Scientist: The target is the Mobilization protein from Bacteroides, possibly just one domain of it. Its sequence: MIVEGVTFNEERVRNMKKRDFINTHKNVFFLDRPPEEREKTLSSIYDDIASSGAARQKKDDCIL
The starting antibody, heavy variable domain then light: VH: QVQLVQSGAEVKKPGASVKVSCKASGFTLELDLIHWVRQAPGQRLEWMGWILVQVETFIYDAKFQGRVTITRDTSASTAYMELSSLRSEDTAVYYCARLDLDIGELEVWGQGTLVTVSS VL: DIVMTQSPDSLAVSLGERATINCKSSQSILYIQEGKYLLAWYQQKPGQPPKLLIYWASTRFSGVPDRFSGSGSGTDFTLTISSLQAEDVAVYYCKQGRLPPTFGGGTKVEIK

The two are predicted to dock like this:
Amino acid sequence: MIVEGVTFNEERVRNMKKRDFINTHKNVFFLDRPPEEREKTLSSIYDDIASSGAARQKKDDCIL
Amino acid sequence: QVQLVQSGAEVKKPGASVKVSCKASGFTLELDLIHWVRQAPGQRLEWMGWILVQVETFIYDAKFQGRVTITRDTSASTAYMELSSLRSEDTAVYYCARLDLDIGELEVWGQGTLVTVSS
Amino acid sequence: DIVMTQSPDSLAVSLGERATINCKSSQSILYIQEGKYLLAWYQQKPGQPPKLLIYWASTRFSGVPDRFSGSGSGTDFTLTISSLQAEDVAVYYCKQGRLPPTFGGGTKVEIK
Repeated sequence: MIVEGVTFNEERVRNMKKRDFINTHKNVFFLDRPPEEREKTLSSIYDDIASSGAARQKKDDCIL
Repeated sequence: QVQLVQSGAEVKKPGASVKVSCKASGFTLELDLIHWVRQAPGQRLEWMGWILVQVETFIYDAKFQGRVTITRDTSASTAYMELSSLRSEDTAVYYCARLDLDIGELEVWGQGTLVTVSS
Repeated sequence: DIVMTQSPDSLAVSLGERATINCKSSQSILYIQEGKYLLAWYQQKPGQPPKLLIYWASTRFSGVPDRFSGSGSGTDFTLTISSLQAEDVAVYYCKQGRLPPTFGGGTKVEIK
């Protein structure tokens, strides 16, 4: 997943708790904006990745 | 003692690829930010990209998009930069550097890797 | 991209005299939350990687002699060497820390 030039590894992100993902990234990425806006952006990224992973897992579970 | 040790100098022909390694010692390469920066002879430093190593979150400078790949092997405490479709203007010293997250600057640098691209 | 413009390109200074290097960013590099400018100064000697001198425009990195000082705000920044020593002969670069990070063109400092 690519957001504003930043490439995220979706499988690694799905294996993190949301708070850990935000805390790992918030002081490194999107520094052009205030912390509250960074956290909102990262929260949205996490939710998008988690939602696409759930749909993929549900699809795979139908085969198993 | 914290160090970044890079692979040796390389001579390449135009159109080839080069892969430079950057091995950490004296620390665990986990949540570190590794930057890749190059310097052509007599020119300024030019940022290429970075990777947040443990989670494989990365950014490339638009100038190198499509030609650069930054990767890692955490079991070997090593980051890599691969540059493809080499041209003579890619002749430079390539550095890896670790960003200090508390200060936001590059405190630990590798020794540099000279890559020469000539026909 | 934020363009970093250094002046002068080269500077010759007598031993013990003051050297002044200027750097200008094409736009603000303020890190709003911390109230800090994402501006650093690096020293580079031939055949060596850069060495961090100053970060946050004015904070000396650990082990850097106090003759090195940084100042400035907005888009205009200065590195000052208050009493030039022989070992200070190098090229000096400013760097801004927004994405993508960019470096100035460098200022070569020599003994007059």
Where on the target does the antibody sit?

Colleague: On a patch built from three kinds of structure. The target's V6, T7 and F8 lie in a strand; R12, T24, H25, P35 and R38 are in helices; E4, G5, N9, M16, N27, V28, F29 and P34 are in loops. So there are greasy side chains such as M16, V28 and F29, with polar and positively charged groups around them. Numbering runs straight along each antibody chain, without the gaps of antibody schemes. Everything here, the structures as well as the rankings, comes from a structure prediction model, and no experiment has tested any of it.

Scientist: Start with heavy L33F/F58Y. The first edit puts an aromatic ring in CDR-H1; the second adds a hydroxyl to a ring in CDR-H2.

Colleague: That variant ranks about level with the starting design, which stays the running best. The model has no trustworthy placement for the starting antibody on the target, and the two edits don't supply one. With no reliable contacts before or after, there is nothing at the interface to explain the result.

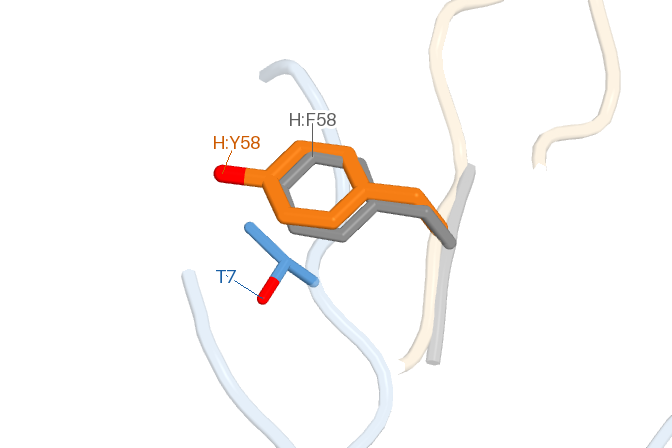
Heavy F58Y near the target's T7, with the old side chain in gray, the new one in orange and the target in blue. Dashes in these pictures mark polar contacts in a single prediction; the text goes by what most predictions agree on, which may be fewer bonds.

Scientist: Now heavy E56Y/F58H, both in CDR-H2. One swaps a negative charge for an aromatic ring, the other a greasy ring for a more polar one.

Colleague: It scores below the starting design, so it is dropped. The placement is still unreliable on both sides of the comparison, so I can't tie the drop to a particular contact, or to one edit rather than the other.

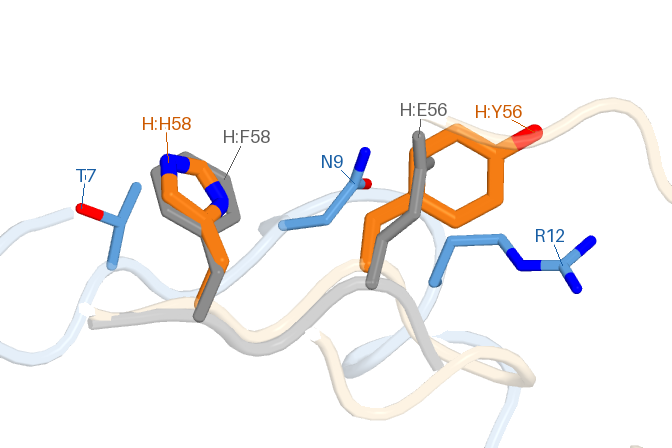
Heavy E56Y and F58H, with the target's T7, N9 and R12.

Scientist: What about heavy L99H with light Y31D? That changes a leucine in CDR-H3 to histidine and a tyrosine in CDR-L1 to aspartate.

Colleague: This variant is predicted to bind far more tightly and becomes the running best. The model now settles on a placement it trusts, with CDR-H2 lying across the target. Yet neither H99 nor D31 holds a lasting contact with the target, so the contacts don't show how the gain arises. Both edits replace a bulky, largely greasy side chain with a more polar one, but their shares can't be separated.

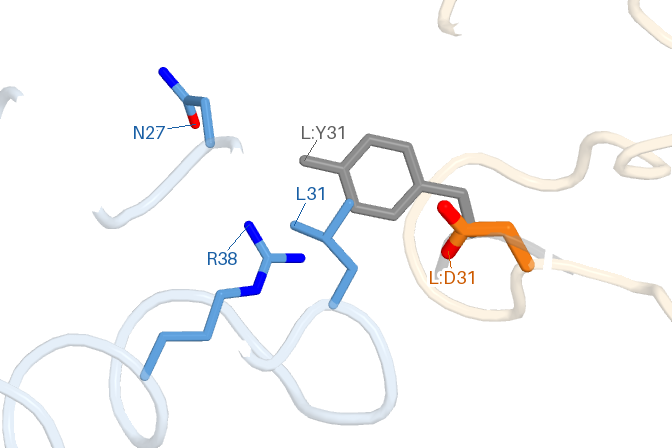
Light Y31D, with the target's N27, L31 and R38.

Scientist: Next, light P101S, a single edit in CDR-L3 from a rigid proline to a small polar serine.

Colleague: It ranks lower, and the running best is unchanged. Position 101 of the light chain has no lasting contact with the target as proline or as serine. The penalty must come from something the contact list doesn't capture.

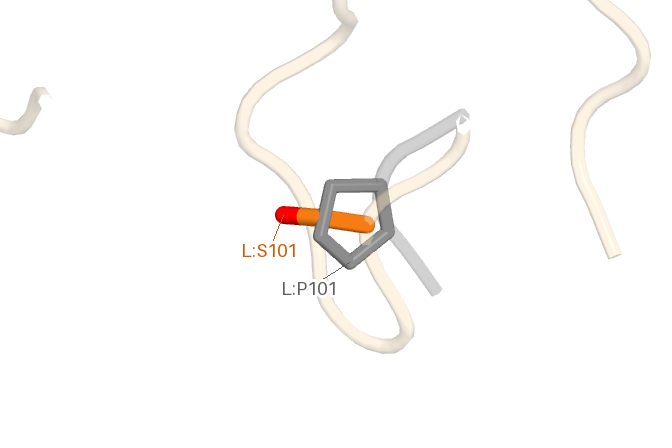
Light P101S, with no target residue close enough to be drawn.

Scientist: Heavy V55I, then. It only makes a greasy CDR-H2 side chain one carbon larger.

Colleague: Even so, it is expected to reduce affinity by a large margin, and valine stays. In the running best, V55 nestles against the target's M16 and H25. Isoleucine keeps both and adds T24, while heavy I59 picks up the target's G5. On contacts alone that looks like an improvement, so they don't explain the result. Perhaps the extra bulk is poorly tolerated in a snug spot.

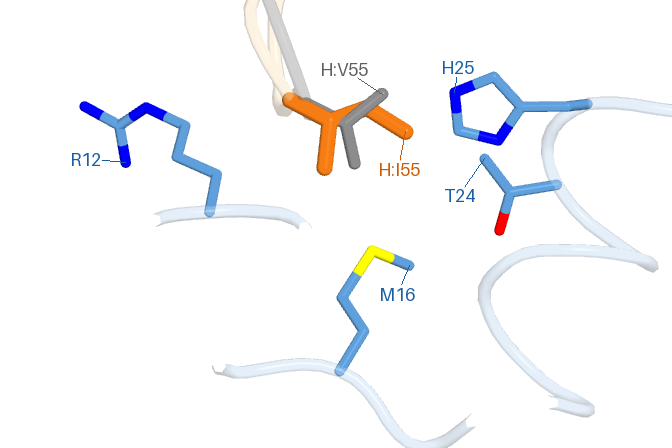
Heavy V55I, with the target's R12, M16, T24 and H25.

Scientist: Heavy W50Y, at the start of CDR-H2, trades one aromatic side chain for a smaller one with a hydroxyl.

Colleague: The variant scores above the running best and replaces it. W50 already lies against the target's V28 and F29. Y50 keeps both neighbours, and its side chain also hydrogen-bonds to the backbone of V28. Heavy I59 gains contact with G5 as well. As this is a single edit, the gain belongs to it, and the likely reason is that tyrosine combines an aromatic face with a polar group.

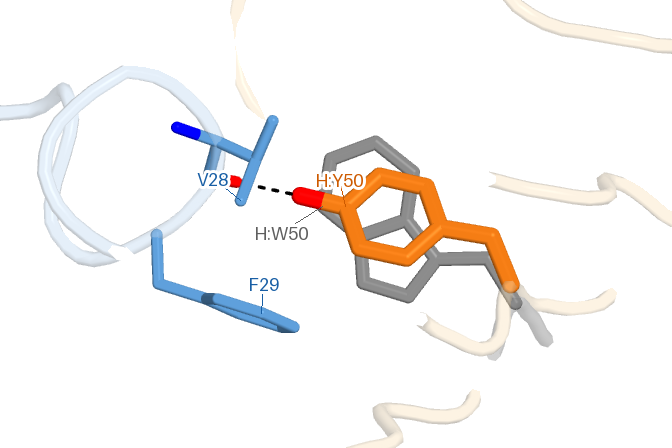
Heavy W50Y, with the target's V28 and F29.

Scientist: Then heavy Y50W/G104N, which brings tryptophan back at 50 and puts asparagine in CDR-H3.

Colleague: Predicted binding is weaker, so Y50 and G104 remain. W50 still covers V28 and F29, but the hydrogen bond to V28's backbone is gone, and so is the I59 contact with G5. Position 104 has no lasting target contact with either residue. The lost hydrogen bond is a plausible cause, though the asparagine could contribute.

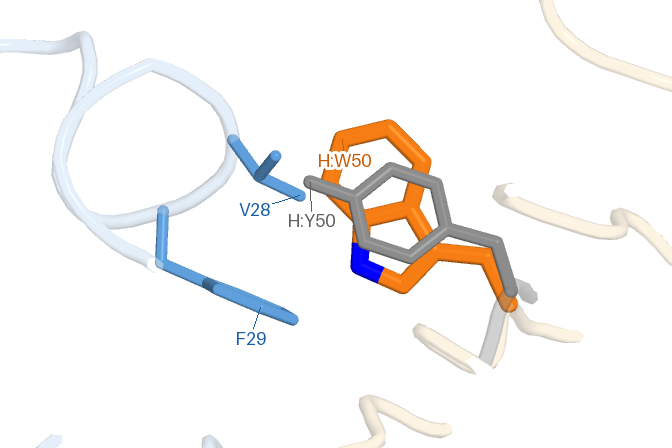
Heavy Y50W, with the target's V28 and F29.

Scientist: Heavy L52R/F58H puts a long positive charge and a histidine into CDR-H2.

Colleague: That one falls far below the running best and is not kept. Before the edits, L52 rests on the target's H25 and F29, while F58 pairs backbone to backbone with T7 and covers it with its ring. Afterwards the model no longer has a placement it trusts. A charged arginine probably suits the greasy surface of F29 badly, but the histidine came along too, so the blame is shared.

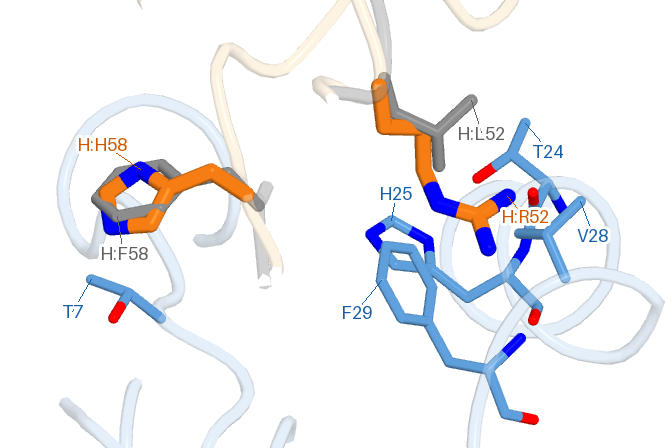
Heavy L52R and F58H laid onto the earlier design's pose, with the target's T7, T24, H25, V28 and F29.

Scientist: Heavy V55L/T57D, also in CDR-H2: a larger greasy side chain, and a negative charge in place of a threonine.

Colleague: It ranks much lower, leaving the running best in place. V55 sits on M16 and H25. T57 is a busy residue, touching the target's F8, H25 and F29 and hydrogen-bonding to H25. With both edits in, the trusted placement disappears. Aspartate is probably a poor neighbour for the rings of F8 and F29, but the leucine may be hurting as well.

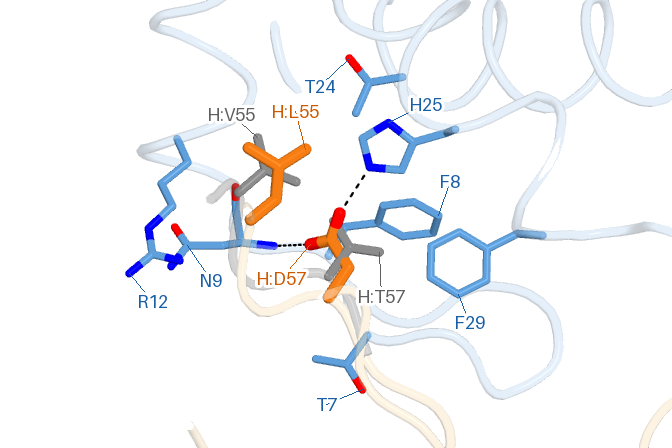
Heavy V55L and T57D, with the target's T7, F8, N9, R12, T24, H25 and F29.

Scientist: Heavy Y50W/G104N again, this time with light Q33E, which gives CDR-L1 a negative charge.

Colleague: This variant is also expected to reduce affinity, so nothing carries forward. W50 again holds V28 and F29 without the hydrogen bond to V28. Light position 33 sits against the target's P35 as glutamine and as glutamate alike, and N104 still has no lasting contact. Heavy L52 gains T24, which doesn't make up the difference. The missing hydrogen bond is again the clearest change.

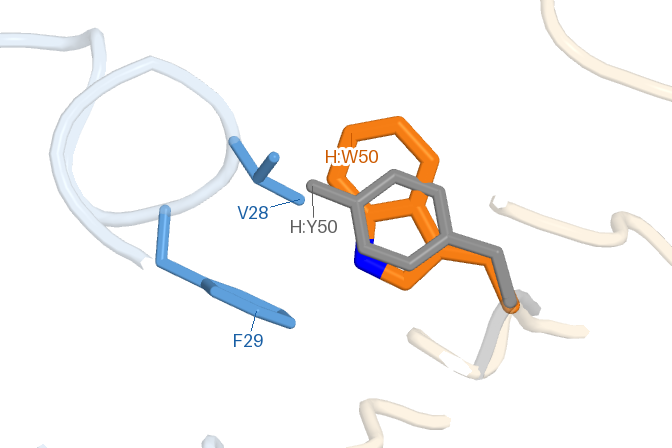
Heavy Y50W, with the target's V28 and F29.

Scientist: Heavy Q54E with light I32V/Q33E: a new negative charge in CDR-H2, plus a trimmed side chain and another negative charge in CDR-L1.

Colleague: It comes out about even with the running best, which therefore stays. Heavy position 54 only grazes the target's R12, before and after. Light position 32 has no lasting contact either way. E33 keeps P35 and adds P34. These are small changes at the rim, in keeping with a flat result, although opposing effects could also be cancelling out.

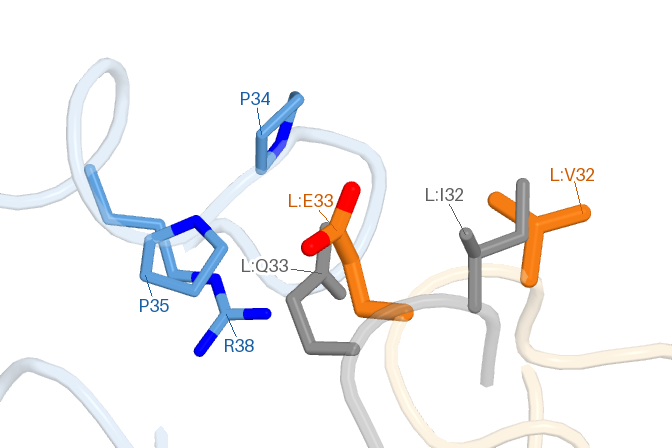
Light I32V and Q33E, with the target's P34, P35 and R38.

Scientist: Heavy Y50I/F58Y/L101Y removes an aromatic ring at 50, adds a hydroxyl at 58 and places a tyrosine in CDR-H3.

Colleague: The running best still ranks higher. I50 loses the hydrogen bond and the contact with V28, keeping only F29. Y58 holds on to T7 just as F58 does, and Y101 turns a glancing touch on V28 into a fuller one. Elsewhere, heavy L52 swaps F29 for T24 and heavy V55 lets go of H25. On the light chain, R98 hydrogen-bonds to the backbone of the target's L31 and L99 reaches F29. So new contacts don't guarantee a better rank; the loss of tyrosine's polar group at 50 may outweigh them.

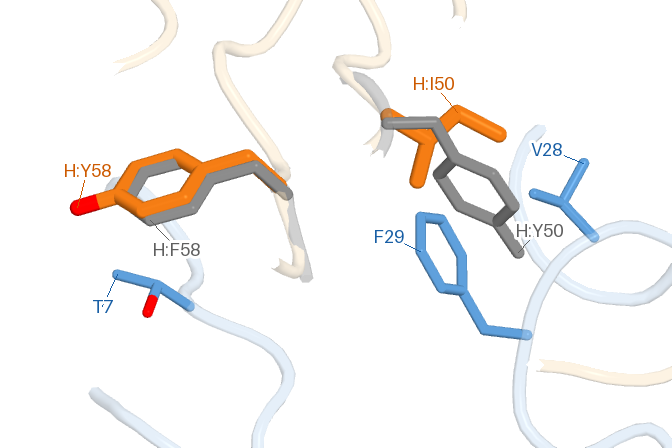
Heavy Y50I and F58Y, with the target's T7, V28 and F29.

Scientist: Heavy Y50L/T57P/I59T makes three edits along CDR-H2: a greasy chain at 50, a proline at 57 and a smaller polar residue at 59.

Colleague: Predicted binding is far weaker, and all three are discarded. Y50 has its V28 and F29 contacts, T57 its cluster of F8, H25 and F29, and I59 lies on the target's G5 and V6. None of this survives in a placement the model trusts. Proline can't offer the polar group that threonine uses with H25, which may matter, but three edits at contact positions can't be untangled.

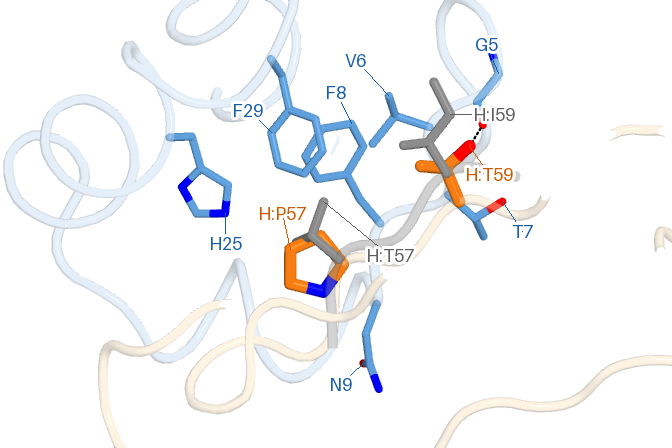
Heavy T57P and I59T, with the target's G5, V6, T7, F8, N9, H25 and F29.

Scientist: Heavy L31D/Q54G/G104N spans three loops: a charge in CDR-H1, a glycine in CDR-H2 and an asparagine in CDR-H3.

Colleague: It scores above the running best and takes its place. None of the three edited residues does much at the interface: D31 and N104 have no lasting target contact, and G54 merely brushes R12, as Q54 does. The visible gain is next door, where heavy L52 and V55 both now touch the target's T24. Slimming position 54 to glycine may give its neighbours room, but no variant isolates that, so the credit belongs to the set.

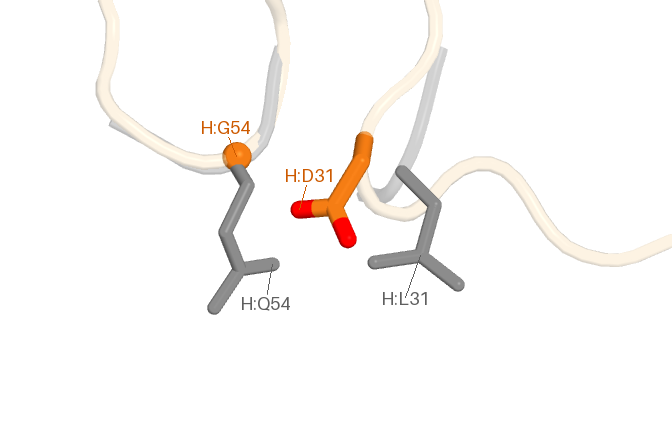
Heavy L31D and Q54G, with no target residue close enough to be drawn.

Scientist: Heavy Y50N/T57S/F58N shrinks three CDR-H2 side chains and makes two of them more polar.

Colleague: That variant lands far below the running best, which is unchanged. N50 has only a faint touch on F29 and no hydrogen bond to V28. S57 keeps its hydrogen bond to H25 and its contact with F29 but loses F8. N58 keeps the backbone pairing with T7 without the ring's cover. Heavy I59 also loses G5, while light Q33 gains P34. The likely reason is lost greasy and aromatic surface, spread over all three positions.

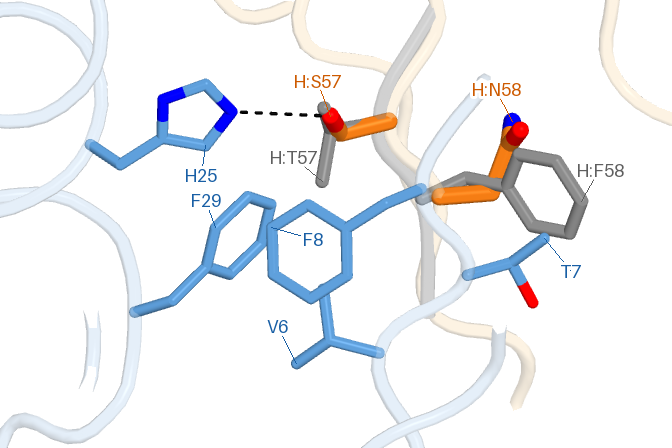
Heavy T57S and F58N, with the target's V6, T7, F8, H25 and F29.

Scientist: Heavy Y50W/G54E with light P100T: tryptophan at 50, a negative charge at 54, and a threonine for a proline in CDR-L3.

Colleague: It is predicted to bind much more weakly, so the edits go no further. W50 keeps V28 and F29 but not the hydrogen bond. E54 only skims R12, despite the opposite charges, and light position 100 has no lasting contact before or after. The lost hydrogen bond fits the direction, but the contacts don't account for so large a fall.

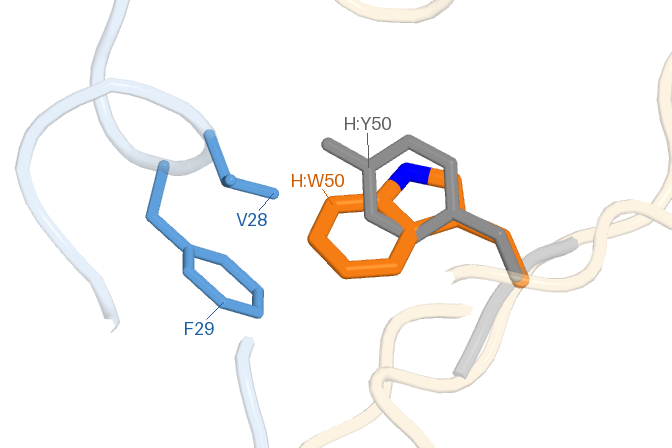
Heavy Y50W, with the target's V28 and F29.

Scientist: Heavy L33E/L52I/T57F puts a charge in CDR-H1, reshapes a greasy side chain and adds a large ring in CDR-H2.

Colleague: The variant ranks far lower, and the running best holds. L33 leans on V28, L52 covers T24, H25 and F29, and T57 has its contacts with F8, H25 and F29 plus the hydrogen bond to H25. With the edits, the trusted placement is lost. A charge facing V28 and a bulky ring without threonine's polar group are both reasonable suspects, and neither is isolated.

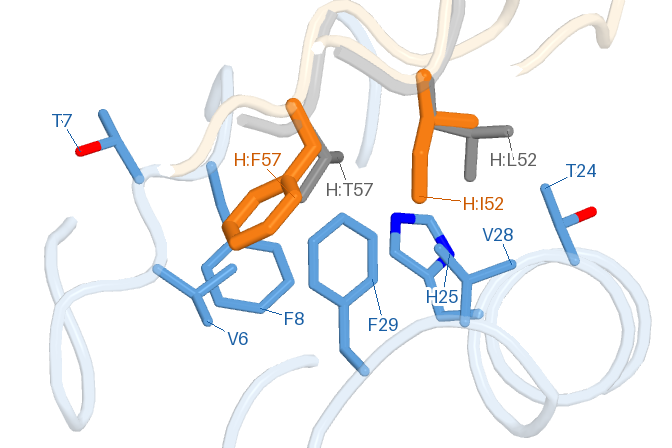
Heavy L52I and T57F laid onto the earlier design's pose, with the target's V6, T7, F8, T24, H25, V28 and F29.

Scientist: Light Q33E/R98L adds a negative charge in CDR-L1 and removes a positive one in CDR-L3.

Colleague: This is expected to reduce affinity sharply, and it is not adopted. E33 still rests on P35, and L98 gains a slight touch on the target's L31 where R98 has no lasting contact. The contacts therefore don't explain the fall. The pair does shift the antibody's charge toward negative, but whether that matters is open.

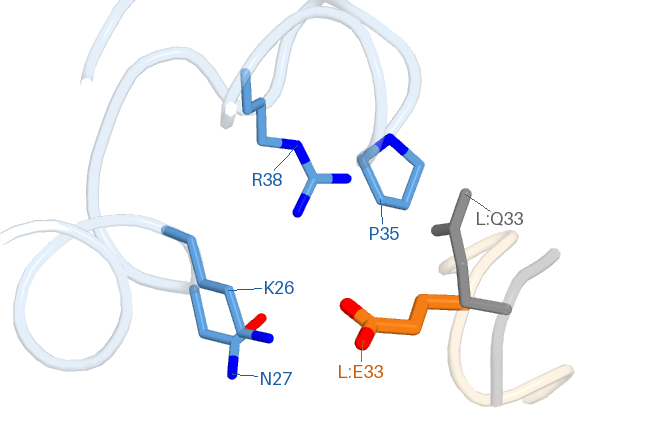
Light Q33E, with the old binder laid onto the new pose, and the target's K26, N27, P35 and R38.

Scientist: Which design is best overall, and what separates it from the start?

Colleague: The one that gained heavy L31D/Q54G/G104N. Relative to the start it also carries heavy W50Y and L99H and light Y31D, and it is predicted to bind far more tightly.
The best design, heavy then light: VH: QVQLVQSGAEVKKPGASVKVSCKASGFTLEDDLIHWVRQAPGQRLEWMGYILVGVETFIYDAKFQGRVTITRDTSASTAYMELSSLRSEDTAVYYCARHDLDINELEVWGQGTLVTVSS VL: DIVMTQSPDSLAVSLGERATINCKSSQSILDIQEGKYLLAWYQQKPGQPPKLLIYWASTRFSGVPDRFSGSGSGTDFTLTISSLQAEDVAVYYCKQGRLPPTFGGGTKVEIK

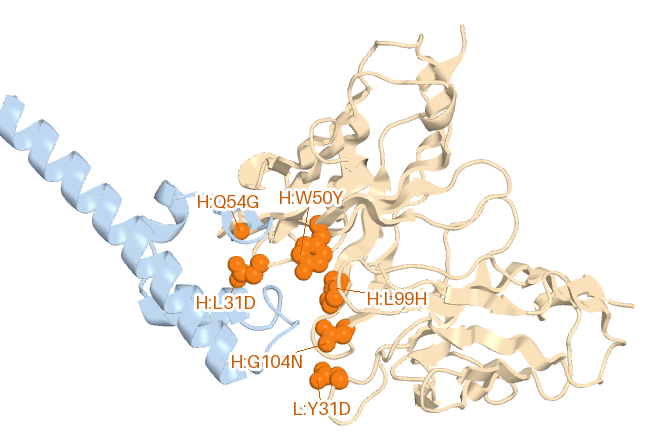
The whole final complex, with the target in pale blue, the binder in pale orange and the side chains that differ from the start as orange spheres.

Scientist: So what does this target want from a binder?

Colleague: The predictions favor a CDR-H2 that carries most of the interface. At heavy 50 they favor tyrosine, aromatic with a polar group, against V28 and F29. Tryptophan ranks lower in the direct swap, and variants with tryptophan, isoleucine, leucine or asparagine there all fall behind, though always with other edits alongside.

At heavy 52 and 55 they favor greasy side chains of the right size. Leucine at 52 covers T24, H25 and F29, and both variants that change it drop sharply, with company. Valine at 55 fits M16, T24 and H25; isoleucine alone is heavily penalized, so more bulk is best avoided.

Heavy 57 seems to want threonine, small with a polar group, between F8, H25 and F29. Aspartate, proline, serine and phenylalanine all appear in variants that fall far behind, never alone. At 58, a ring over T7 looks useful: tyrosine keeps that contact, while histidine and asparagine appear only in losing variants. Isoleucine at 59 suits G5 and V6, and E56 hydrogen-bonds to N9 in the final design, though neither residue is tested by itself.

Around that core, heavy L33 offers V28 a greasy partner, and light Q33 rests on P35, where glutamate keeps the contact without a clear benefit. One weak point remains: heavy R72 sits near the target's R12, like charge facing like.

Scientist: And what should a designer avoid?

Colleague: Charges placed against V28, F29 or F8, extra bulk at heavy 55, and several simultaneous edits in CDR-H2. Residues away from the contacts need care too: light P101S alone lowers the rank, while heavy L99H with light Y31D comes with the largest gain, and the contacts explain neither.